Side-chain edits in a minibinder against a sigma factor

The target was a sigma-70 family RNA polymerase sigma factor from Desulfosporosinus.

Target sequence: MFFPKDKKIQLDEELYERCYHRVFNALNLIIRDPELAKDAVQEGFYKAFCNFNQLREQNKFCAWVMSIAINQAKNMLQKNSRQVLTNEMELSNQINSSGYNPPDPVSDLVLLKNEVENVLAKLNVADREILVLKYFLDYSTAEIAVILETSTQNVNQRLRRARERYKKCA

Starting binder sequence: PSFFERLRALAEKAKKELEELAKNPKTTVPQLSNDQSRKYMELFIALDLDPDDSPEAKKEKKEIKKEVDKMNKKILKDYFERKAQ

Backbone model:
């Protein structure tokens, strides 16, 4: 899981590590599968690094990685659903375990066990996606529209519906 | 208690939990940042779910968001000062 950070890709290590953890934690909240999230994030970074000179604003690098990683994760989930259903059940179990294991109060706070995560677990992936992008990553509706390659009107509609379904499950 | 009083109580509870996490010498910056985002996610969803768009409610929602931002910045500042020691 080594990412190239040589002279072709001019991103300092602190920014890389913050971006990696930010994207990984968000994606894991969305798909609730830490191994698949890790693979999707690694592919996202690889593709972003390979095309880094195309990025006009370096402050958008993490959003670009997030966009690639989301698409990669969706492709991976689609491929798994075409395989034996046993794999689908295993993914579902992994997602639930990684998202809901109660931590010790001091030593294991990687995945916070609070009411938000319990409610997110009851939502579908599309609703988790829009809520995580908006409220965990704090992206604007315009930024989310770019990340998801859709209109701001669609983002607003999805947010309204996702919040309503979140409220019903809370 | 009123809706905004309940939200401020939730923010204060989250602040105390984050302060304790930040004092743990094993806590990393990514862990602290992740927990800040997760603990306040519920609060911000609840603020957007509230249909009250009166000028008073808009002001209160903006004030709560500012309070949370200040809490998070102070927690990070205190964390880095302890680590420098």

All structures and effects on binding described here were computed predictions, not measurements.

The first trial, D69R, seemed to help predicted binding and became the running best. The aspartate, on the binder's third helix, had no stable contact, whereas arginine formed a salt bridge with target D138. The pose shifted, and binder F80 came to rest against target E14. A long, positive side chain probably suited the acidic neighbour better than a short, negative one.

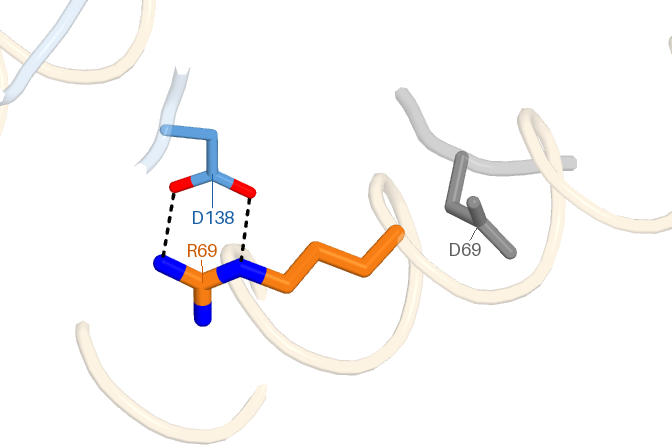
D69R beside target D138, with the old side chain in gray, the new one in orange and the target residue in blue. Dashes in these pictures mark polar contacts in a single prediction; the text goes by what most predictions agree on, which may be fewer bonds.

Carrying D48Y, the binder was predicted to bind far less well than the running best. D48, on its second helix, had lain against target Y135 and hydrogen-bonded to it. With tyrosine there, the binder could not be placed reliably, suggesting that a bulky ring could not stand in for the small carboxylate.

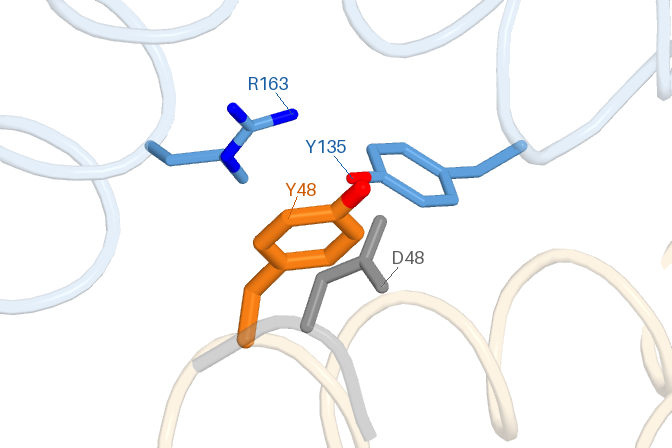
D48Y with target Y135 and R163, the variant overlaid on the earlier design's pose.

The K15L+P30K+M41F change hurt predicted binding badly. Binder position 15 made no lasting contact either way, and K30 kept proline's contact with target H21 but lost target E17. F41 stayed in methionine's hydrophobic patch, trading target L131 for L29. Elsewhere, binder S37 lost its hydrogen bond to the backbone of target F136, binder F44 left target Y135, and binder R38 came near the like-charged target K113. The disturbance was widespread, and no single edit could be blamed.

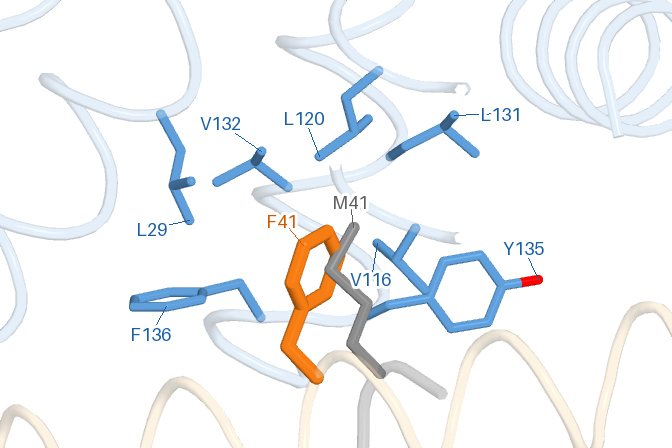
M41F among target L29, V116, L120, L131, V132, Y135 and F136.

R38Q amounted to a predicted setback. On the binder's second helix, arginine had formed a salt bridge with target E117. Glutamine hydrogen-bonded to target N114 and E117 and touched F136, but these neutral contacts apparently did not make up for the charge pair.

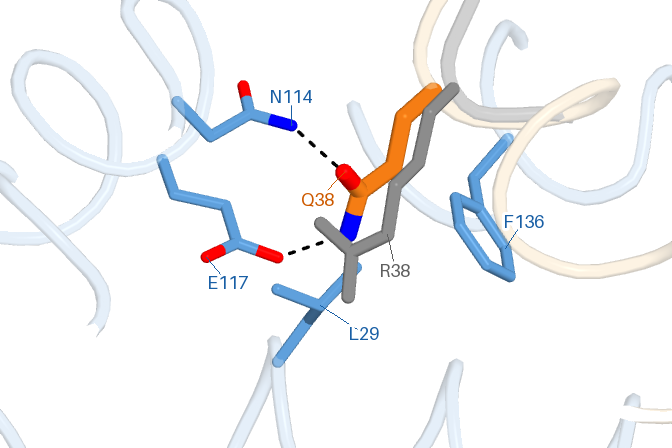
R38Q with target L29, N114, E117 and F136.

R69N appeared to weaken modelled binding, so arginine stayed. The shorter, uncharged asparagine gave up the salt bridge to target D138 and found no other partner, supporting the idea that this pairing explained the benefit of R69.

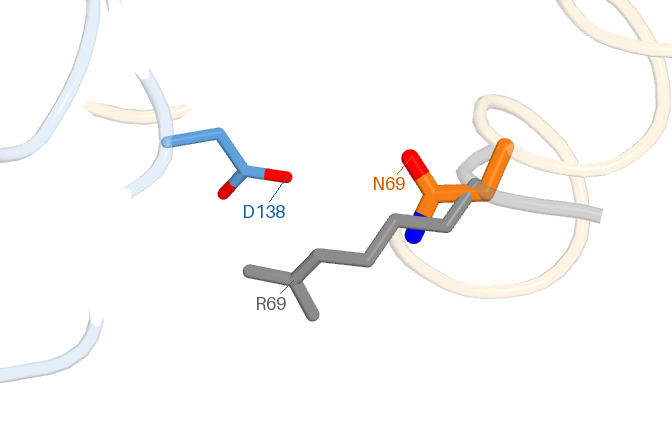
R69N beside target D138.

With P30Q+S37E+D48L, predicted binding was severely impaired relative to the running best. Binder P30 had rested on target E17 and H21, while binder S37 and D48 had hydrogen-bonded to the target's F136 backbone and Y135, respectively. No dependable pose emerged for the variant. Disrupting both polar anchors was a plausible cause, although the edits were not separated.

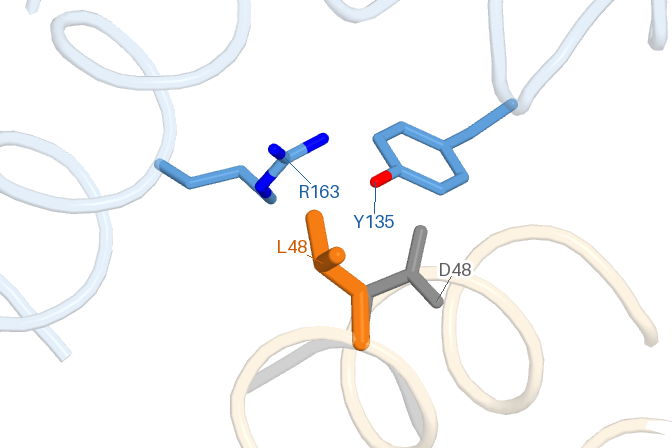
D48L with target Y135 and R163, the variant overlaid on the earlier design's pose.

The S33E change greatly helped predicted binding and joined D69R in the running best. Serine, on the binder's second helix, had made no consistent contact. Glutamate lay along target R18 and formed a salt bridge with it, probably because it supplied both the reach and the opposite charge.

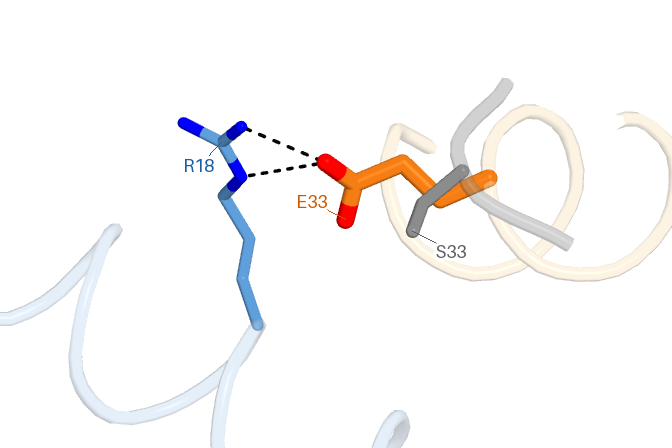
S33E beside target R18.

For E17N+I45V+L76V, the prediction was a large setback. Binder position 17, previously free, now grazed target L109, while position 76 lost a faint contact with target R18. V45 still met target Y135 and Y166, as isoleucine had, but binder Y40 no longer rested against target D138. The smaller valine may have filled its site less well, though the trial could not isolate that effect.

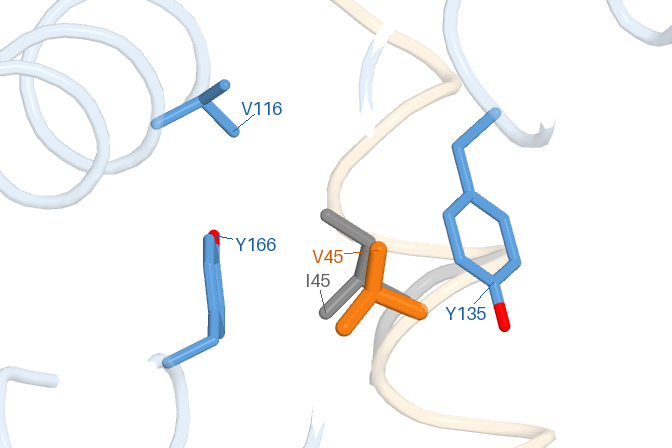
I45V with target V116, Y135 and Y166.

I45K seemed to hurt computed binding severely. Isoleucine had nestled against target Y135 and Y166, whereas lysine met Y135 and F136 in a different binder pose. Burying a charge in this aromatic site was probably too costly.

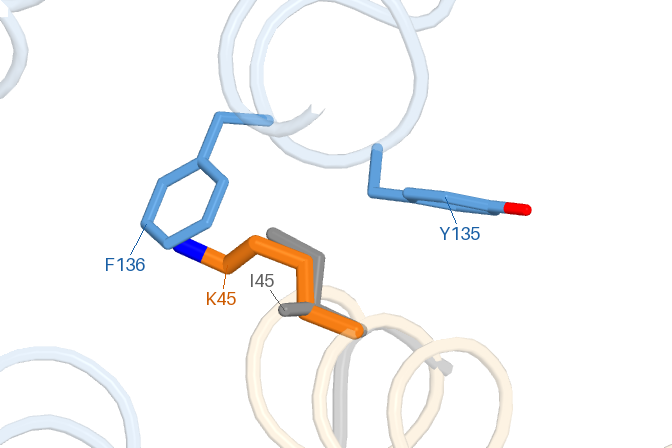
I45K with target Y135 and F136, the old binder overlaid on the new pose.

Carrying K39Y, the binder was about level with the running best in predicted binding, and the edit was not kept. Lysine had no regular partner, and tyrosine reached target L109, but binder Y40 lost its packing against target D138. The gain and loss may have cancelled, or both may have mattered little.

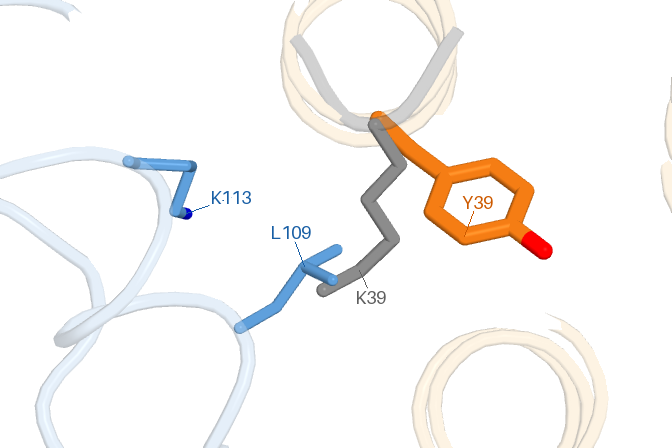
K39Y with target L109 and K113.

The E33W change sharply reduced predicted binding. Tryptophan lay against target R18 and R22 but could not keep glutamate's salt bridge to R18. Binder N34 also lost its hydrogen bond and packing with target N25, and binder L49 left target Y166. This basic patch seemed to favor an opposite charge over a broad ring.

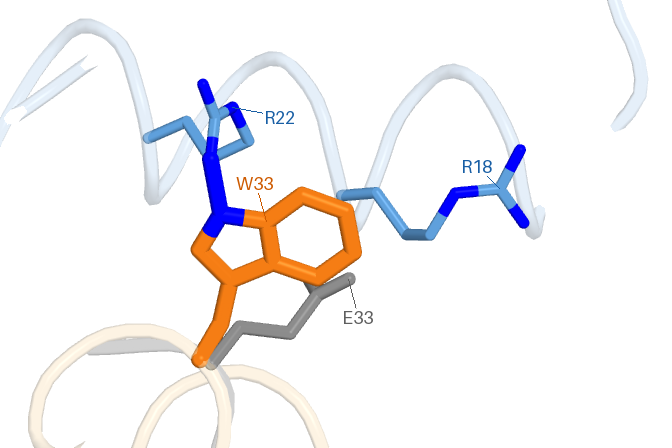
E33W with target R18 and R22.

P30L+Y40D+I45W came out as a major predicted setback. The binder adopted another pose, in which position 30 left target H21 and only brushed E14, and position 40 lost target Y135 and its hydrogen bond to D138. Binder W45 took up much of the hydrophobic patch that had held M41. Its bulk may have driven the rearrangement, though repulsion between binder D40 and target D138 could also have contributed.

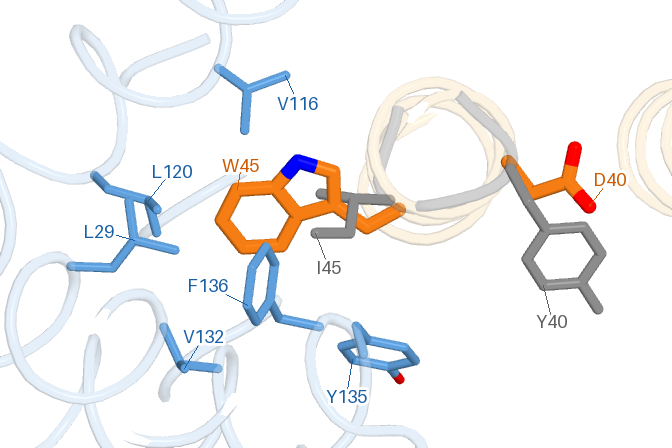
Y40D+I45W with target L29, V116, L120, V132, Y135 and F136, the old binder overlaid on the new pose.

I45M seemed not to matter for predicted binding and was not carried forward. Methionine kept the contacts with target Y135 and Y166 and added L131. The site apparently tolerated a flexible hydrophobic chain of similar size without rewarding the extra contact.

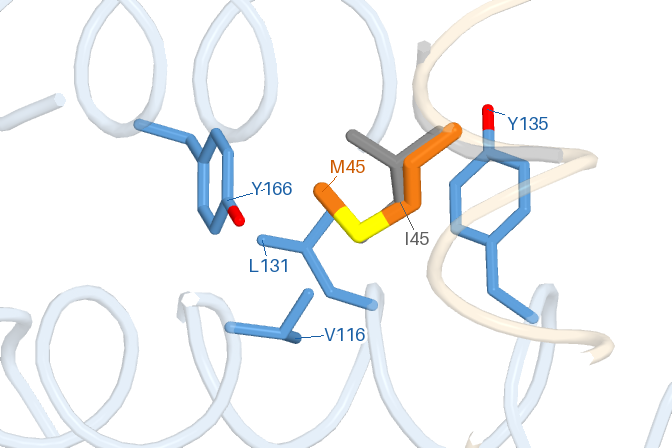
I45M with target V116, L131, Y135 and Y166.

With E17Y, the binder's expected binding was essentially unchanged, and the running best stood. Neither glutamate nor tyrosine at this first-helix position held a contact with the target, which likely explained the indifference.

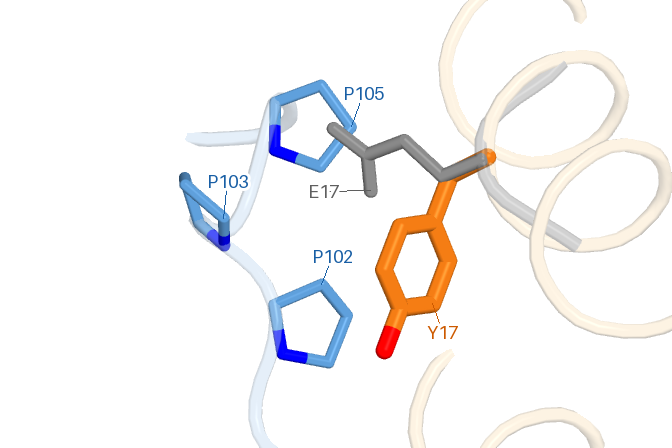
E17Y with target P102, P103 and P105, the old binder overlaid on the new pose.

The D35A+Y40S+I45L change helped predicted binding, and all three edits entered the running best. Binder A35 lightly touched target L111, where aspartate had had no firm contact. S40 gave up tyrosine's hydrogen bond to target D138 and only skimmed Y135, while binder F44 gained contact with D138. L45 retained target Y135 and Y166. These contacts did not clearly explain the gain, and the credit belonged to the combination.

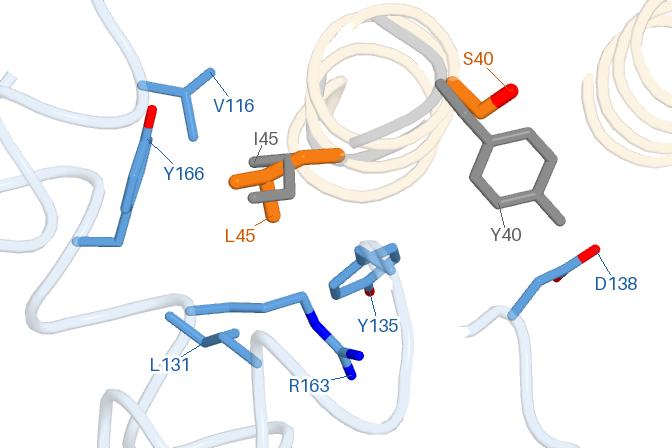
Y40S+I45L with target V116, L131, Y135, D138, R163 and Y166.

For M41F alone, the prediction was a neutral change, and methionine stayed. Phenylalanine covered the same target residues: V116, L120, L131, V132, Y135 and F136. The patch could evidently accept another large hydrophobic side chain, so the earlier loss with K15L+P30K+M41F probably depended on the accompanying edits or the different background.

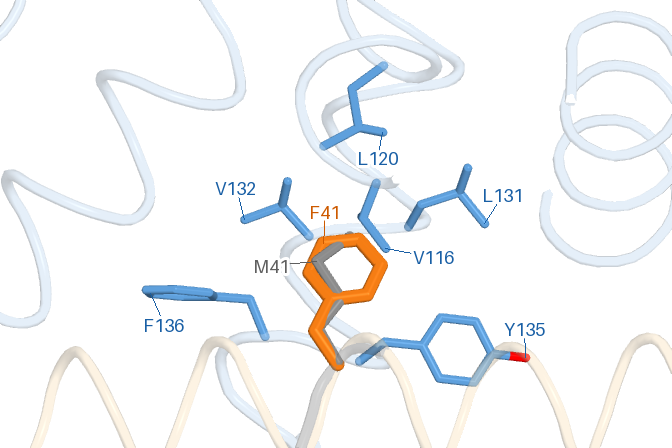
M41F among target V116, L120, L131, V132, Y135 and F136.

M41Q appeared to damage modelled binding greatly and was dropped. The binder sat differently, and of methionine's hydrophobic partners, glutamine retained only target F136. Since the two side chains are similar in length, the polar amide was the likely problem.

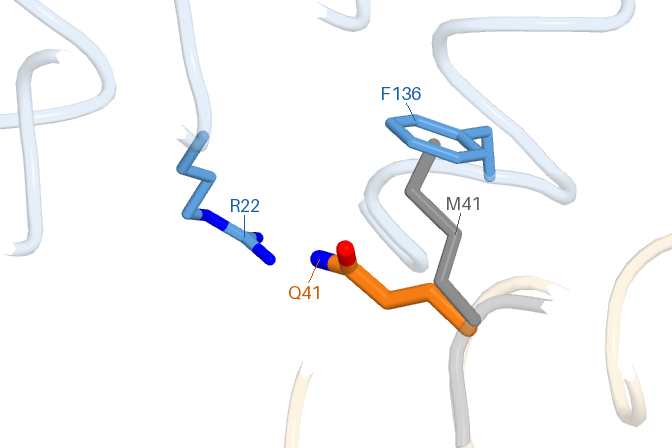
M41Q with target R22 and F136, the old binder overlaid on the new pose.

The best design overall carried S33E+D35A+Y40S+I45L+D69R. It had a confidently modelled interface and was predicted to bind far better than the start.

Final binder sequence: PSFFERLRALAEKAKKELEELAKNPKTTVPQLENAQSRKSMELFLALDLDPDDSPEAKKEKKEIKKEVRKMNKKILKDYFERKAQ

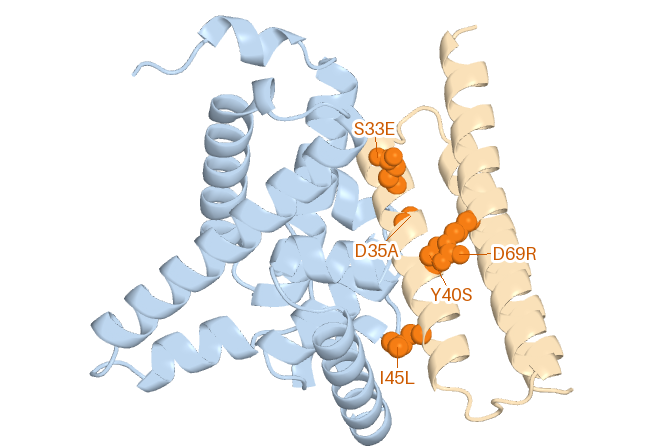
The whole final complex, with the target in pale blue, the binder in pale orange and the side chains that differ from the start as orange spheres.

Taken together, the predictions favored a binder whose second helix laid hydrophobic side chains around target Y135 and F136. Binder position 41 suited a large nonpolar residue, either methionine or phenylalanine. Position 45, against target Y135 and Y166, accepted leucine, isoleucine or methionine. Around that core, the predictions favored matched charges, with binder E33, R38 and R69 paired to target R18, E117 and D138, respectively. They also favored keeping binder D48 for its hydrogen bond to target Y135 and, less certainly, binder P30 and S37, which were changed only in combinations.

The edits to avoid were those that put a polar amide at binder position 41, a positive charge at 45 or a bulky ring at 48, or that removed one of the salt bridges. Valine and tryptophan at 45 were suspect, though neither was tried alone. Simply adding a contact, as at positions 39 and 45, did not by itself improve predicted binding.